A phenylalanine on a helix, beside a tyrosine and a valine, forms a greasy patch ringed by glutamates. That patch is our site on a type II toxin-antitoxin system HicB family antitoxin from Peribacillus, and our binder is a nanobody. All the structures and binding effects here come from computation, with no measurement behind them.

Here is the target: MPIYQFYALIEPRDDSFFVKFPDIESCFTEGTTLSEAVNLAEETLGVYLSFCEDERAEIPKASPLNQMEVIQGTSLVLVQVNTDHFKGRT

And here is the starting nanobody: EVQLVESGGGLVQPGGSLRLSCAASGSISSIFAMAWYRQAPGKGRELVAGIIYNGRTNYADSVKGRFTISRDNAKNTLYLQMNSLRPEDTAVYYCAFTALDSDDRKFKKYWGQGTLVTVSS

Numbering runs sequentially along each chain, without an antibody scheme. Changes are always in the nanobody, and the residues they touch belong to the target. Each variant is compared with the parent, the best design so far.

We begin with R56S+T98Q. In CDR2, R56 makes a salt bridge with target E43 and a hydrogen bond to T44, while T98 in CDR3 rests against S26. The pair is predicted to weaken binding. The model cannot place the nanobody reliably, but serine could not keep that salt bridge, which may be part of the cost.

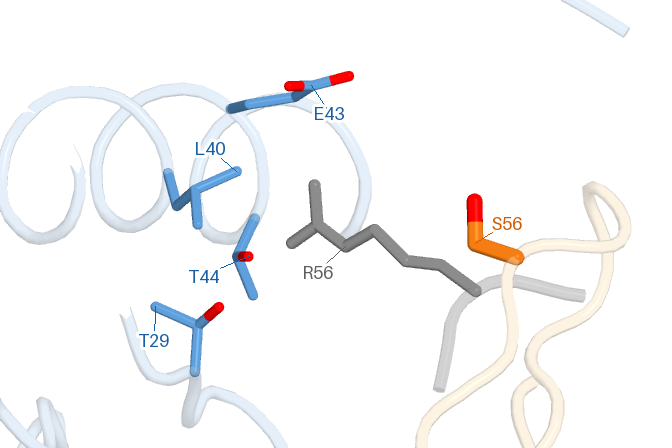
R56S near target L40, E43 and T44, with the old side chain gray, the new one orange and target residues blue. Only one of the repeated predictions is pictured each time, with dashes for its possible hydrogen bonds; the text counts only contacts that most of the models share.

Now take G50M+K106H+F107H. G50 in CDR2 has no steady partner. In CDR3, K106 pairs with target E58, and F107 lies against F51, C52, E55 and A57. This variant ranks far worse, and its placement is uncertain. Histidine is less reliably charged than lysine and more polar than phenylalanine, so either change could hurt.

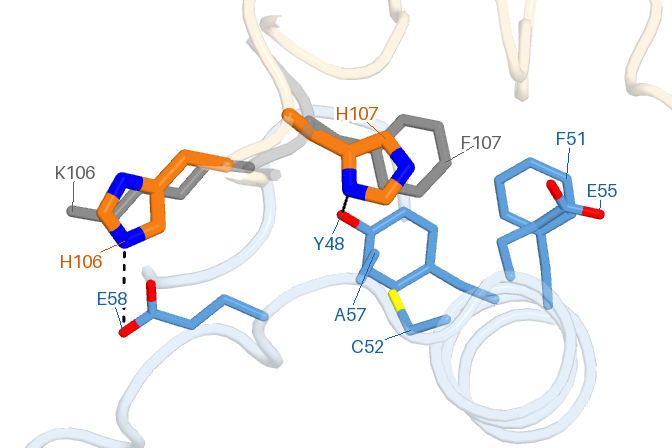
F107H and K106H beside target F51, C52, A57 and E58.

F32M+F107W alters both sides of the greasy patch: F107 again, and F32 in CDR1, which touches target S26, V47, Y48 and F51. Predicted binding is sharply diminished. With no dependable structure, we can only suspect that methionine fills the space poorly or that tryptophan crowds it.

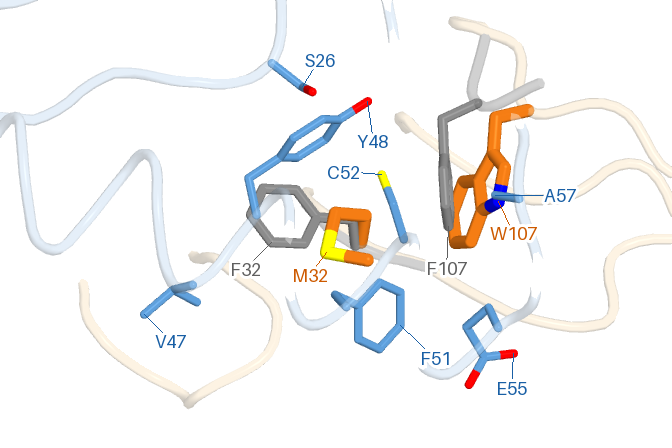
F32M and F107W, laid onto the earlier design's pose, near target V47, Y48 and F51.

F32Y+K109T adds a hydroxyl to that CDR1 ring and replaces a CDR3 lysine lying against target E25. It is a better predicted binder and becomes the parent. Y32 keeps only Y48 and F51, and T109 has no steady partner, so the contacts do not explain the gain.

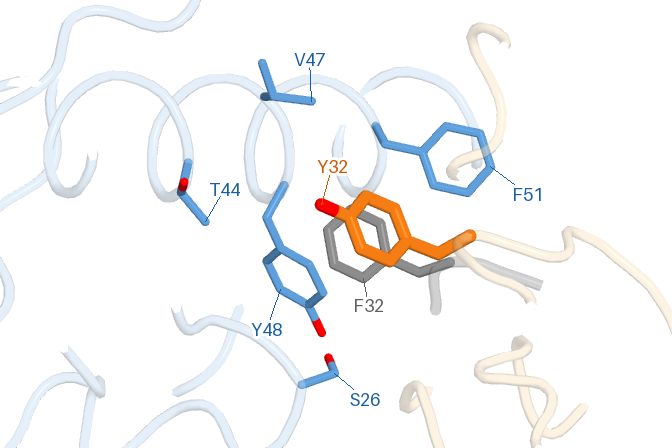
F32Y beside target V47, Y48 and F51.

I31T+N54L+D104N changes all three loops. I31 grazes target F51, N54 leans on T90, and D104 brushes E58. The combination is predicted to be very harmful. No trustworthy arrangement emerges, and these modest old contacts offer little explanation.

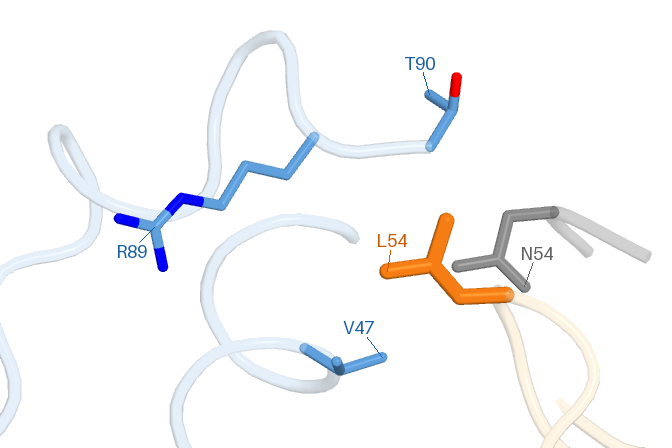
N54L near target V47, R89 and T90.

Next is R105G+T109F. T109 has no steady contact, whereas R105 in CDR3 hydrogen-bonds to the backbone of target E55 and R56 and pairs backbone to backbone with E58. The variant ranks far worse, with no clear docking position. Glycine removes the side chain and may loosen the loop, though the new phenylalanine could share the blame.

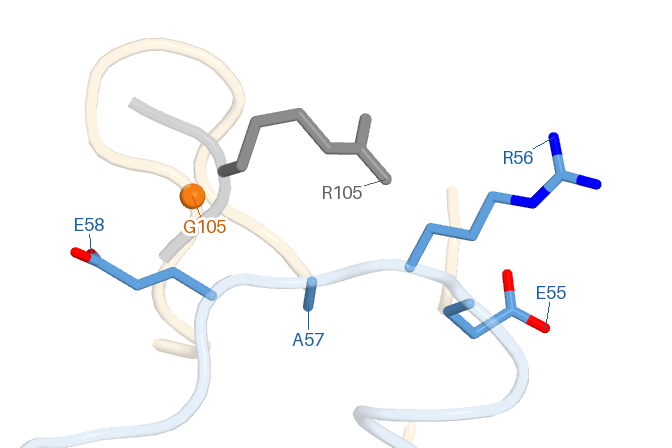
R105G beside target E55, R56, A57 and E58.

In S30N+F107L, the CDR1 serine being replaced hydrogen-bonds to target E55, and F107 now touches F51, C52 and A57. This is predicted to be harmless, but without a gain the parent stays. N30 keeps the hydrogen bond, and L107 sits against Y48 and F51. Apparently position 107 can do without an aromatic ring.

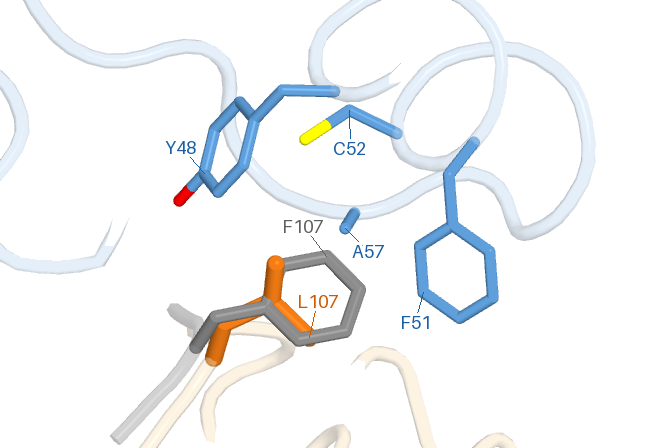
F107L among target Y48, F51, C52 and A57.

A33N+I52S replaces a CDR1 alanine with no steady partner and a CDR2 isoleucine that just reaches target V47. It is a poorer predicted binder. Neither new residue finds a lasting contact, although the nanobody's S30 gains F51. Perhaps the isoleucine supports the shape of its own loop.

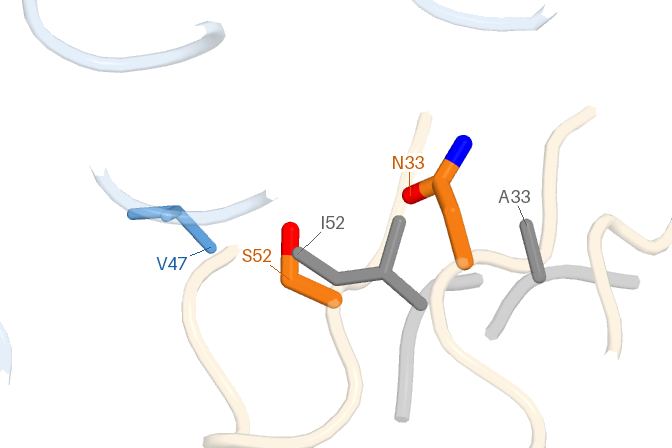
A33N and I52S with target V47.

With Y32K+R105I, we replace the ring on target Y48 and F51 and the arginine that holds the backbone around E55. This is predicted to weaken binding greatly. The model settles on no reliable complex. A charge probably suits the greasy patch badly, and isoleucine's side chain cannot donate hydrogen bonds.

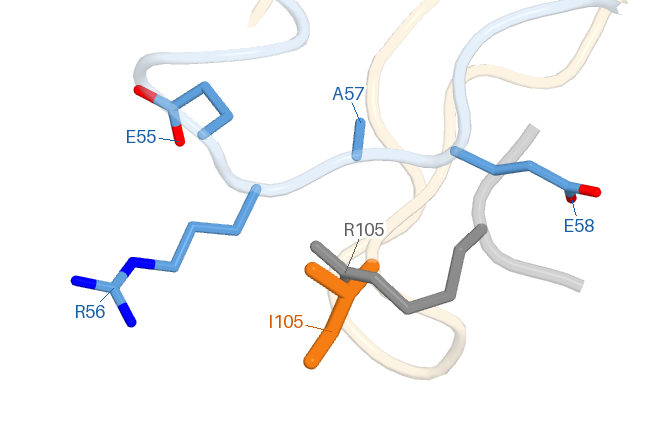
R105I beside target E55, R56, A57 and E58.

Y32L+R105Q revisits those same positions and contacts. It too ranks far worse, and the nanobody shifts on the target. L32 still reaches Y48 and F51, but Q105 keeps only the backbone pairing with E58. The lost bonds to target E55 and R56 are a plausible cause, consistent with the other replacements of this arginine.

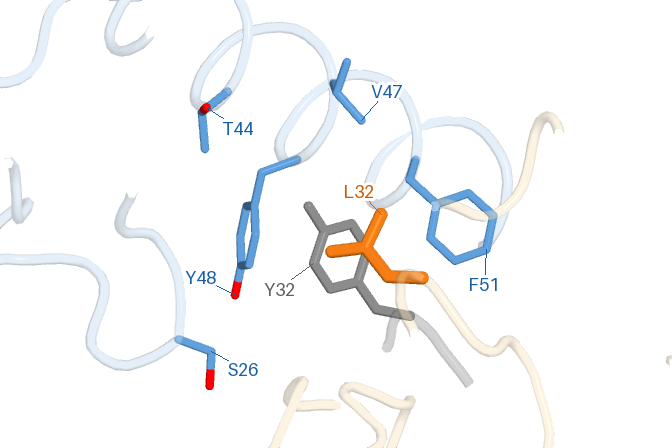
Y32L near target V47, Y48 and F51.

Consider S30R+I52L, at the serine bonded to target E55 and the isoleucine grazing V47. It is predicted to diminish binding. R30 touches E55 without the hydrogen bond, and L52 loses V47. An opposite charge nearby seems no guarantee of a useful interaction.

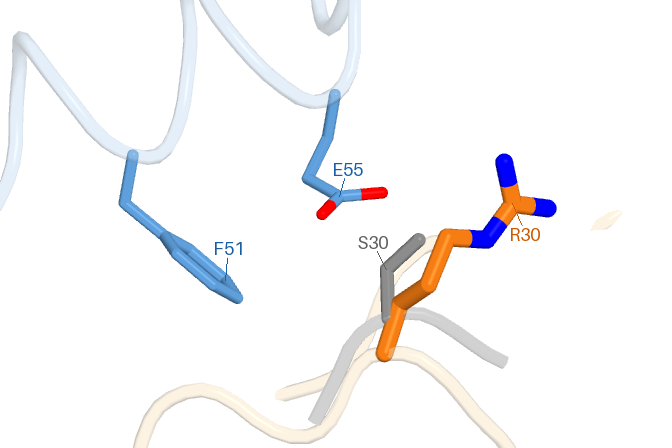
S30R beside target F51 and E55.

I52V+Y53W+F107Y trims that isoleucine, enlarges a CDR2 tyrosine lying on target V47 and F51, and adds a hydroxyl to the ring against F51, C52 and A57. The result is a much poorer predicted binder, with no dependable structure. As with histidine and tryptophan, a polar group at 107 may be unwelcome, but each came with other changes.

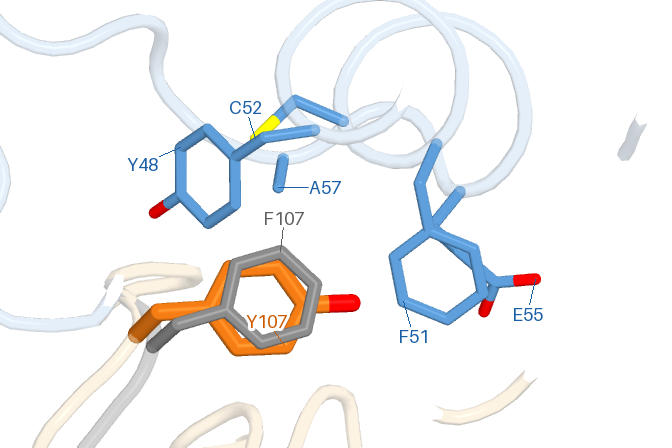
F107Y among target Y48, F51, C52 and A57.

Y32F+I52L restores the original ring against target Y48 and F51 and again swaps the isoleucine near V47. It ranks worse. F32 regains V47 while L52 loses it. Suspicion falls on the leucine, present in another losing variant, although neither change is isolated.

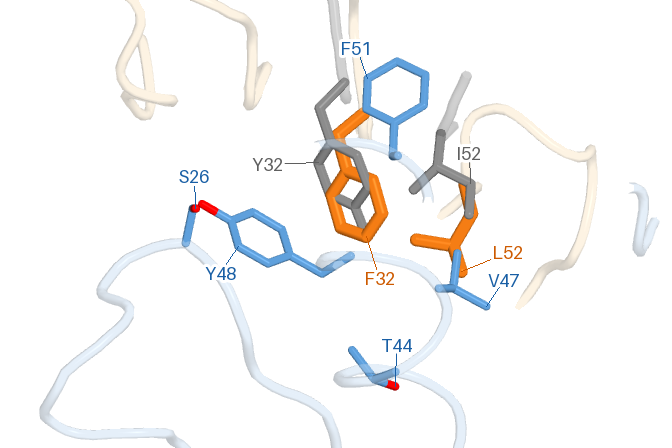
Y32F and I52L near target V47, Y48 and F51.

S30Q+D104G lengthens the side chain bonded to target E55 and removes the one brushing E58. The pair is predicted to be harmful. Q30 touches E55 without bonding, and G104 has no partner. The nanobody's L47 gains target F18, but its L100 loses A57 and its R105 loses the bond to target R56. Glycine may unsettle CDR3, and glutamine, like arginine, may be too long at 30.

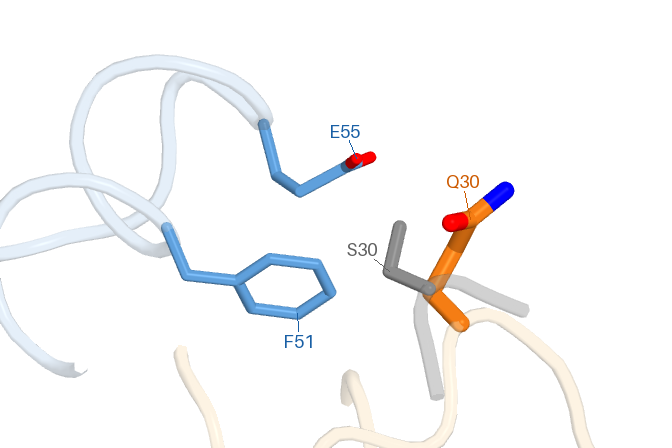
S30Q beside target F51 and E55.

Y53S+N54S shrinks neighbors in CDR2, the first on target V47 and F51, the second on T90. This is predicted to weaken binding. S53 keeps F51, while S54 only skims V47 and R89. The serines probably cover too little of the nonpolar surface.

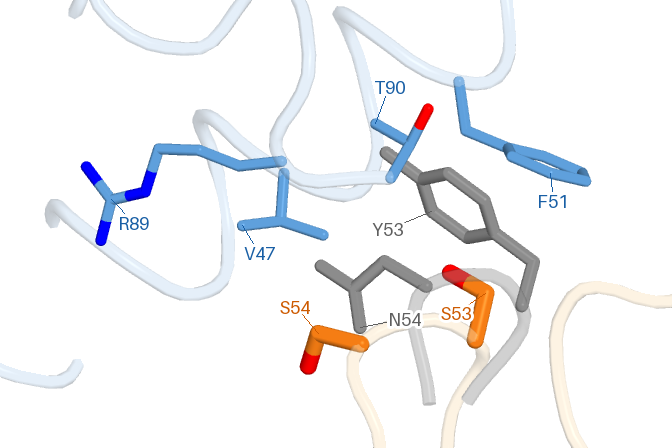
Y53S and N54S near target V47, F51, R89 and T90.

I52W+R56L replaces the isoleucine near target V47 and the arginine paired with E43. It ranks worse. W52 reaches target F28, but L56 touches nothing steadily. The new aromatic contact apparently cannot make up for losing the salt bridge, the isoleucine, or both.

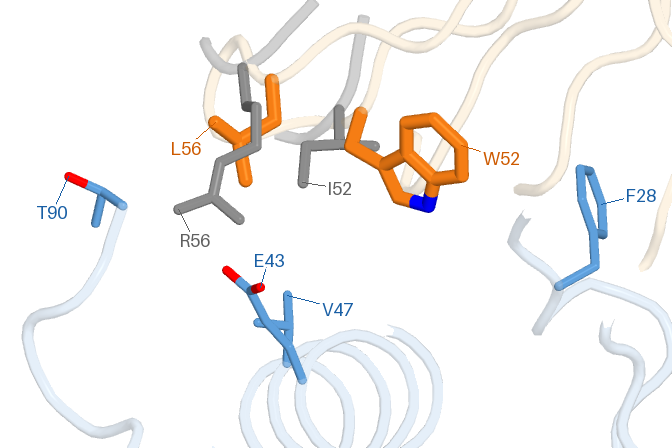
R56L and I52W near target F28, E43 and V47.

Now try Y32F+T98F+F107I. Y32 sits on target Y48 and F51, T98 only brushes S26, and F107 meets F51, C52 and A57. This variant is predicted to boost binding greatly and becomes the parent. F32 spreads over S26, V47, Y48 and F51, F98 covers E25, S26 and F28, and I107 fits against Y48, F51 and A57. Elsewhere, the nanobody's L47 gains target F18, its D61 bonds to S16, and its T109 bonds to E25. Broader nonpolar packing is the likely reason, though no single change can claim the credit.

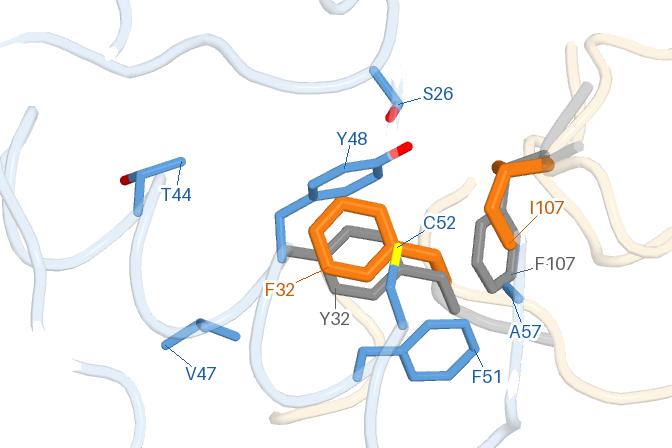
F107I and Y32F around target V47, Y48, F51 and A57.

A33N+Y53I changes the alanine without a steady partner and the tyrosine on target V47 and F51. It is predicted to strengthen binding, so both changes stay. N33 hydrogen-bonds to the backbone of S26 and rests on F28, while I53 keeps F51. The nanobody's S30, F32 and N54 gain target F51, C27 and V47 respectively, and its D61 no longer sits close to the like charge of E30. N33 found no partner earlier, so its role probably depends on its surroundings.

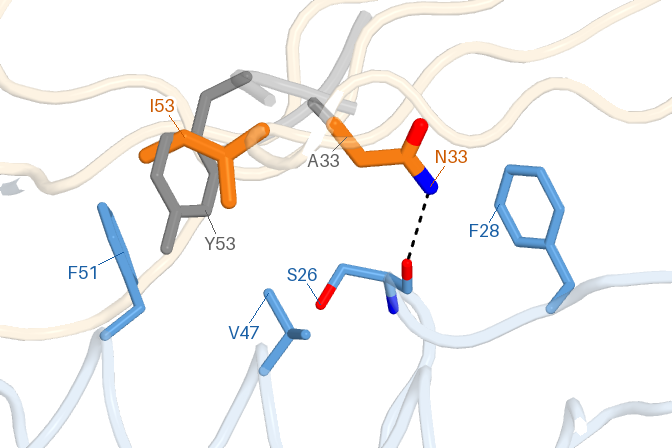
Y53I and A33N near target S26, F28, V47 and F51.

That variant is the best overall. It carries A33N+Y53I+T98F+F107I+K109T, has a confidently modelled interface, and is a far better predicted binder than the start.

Here is its sequence: EVQLVESGGGLVQPGGSLRLSCAASGSISSIFNMAWYRQAPGKGRELVAGIIINGRTNYADSVKGRFTISRDNAKNTLYLQMNSLRPEDTAVYYCAFFALDSDDRKIKTYWGQGTLVTVSS

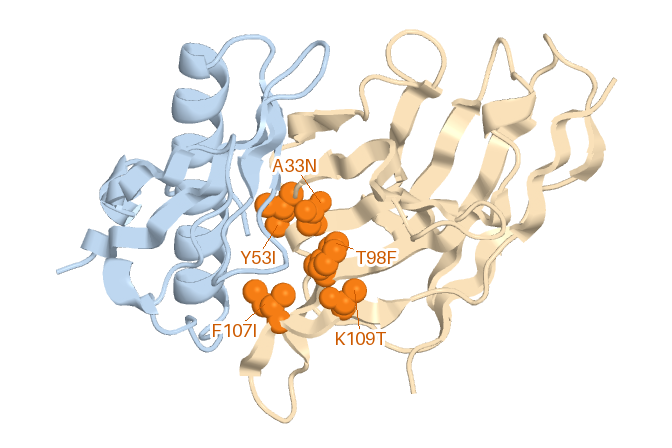
The final complex, with the target pale blue, the nanobody pale orange and the side chains that differ from the start as orange spheres.

So what does this target want? The predictions favor nonpolar cover for its V47, Y48 and F51, supplied by an aromatic ring at nanobody position 32 and isoleucines at 53 and 107. Around target S26 and F28, they favor phenylalanine at 98, with asparagine at 33 bonding to the backbone. At the acidic rim, they favor a short hydrogen-bonding residue at 30 for target E55, threonine at 109 for E25, and the nanobody's R56, K64 and K106 paired with E43, E30 and E58. The nanobody's R105 holds the target backbone beside E58.

They disfavor replacing the nanobody's R105, R56 or lightly touching I52, putting long side chains at 30, losing the ring at 32, and placing polar or larger rings at 107. Since every variant combines changes, these preferences remain inferences from the predictions.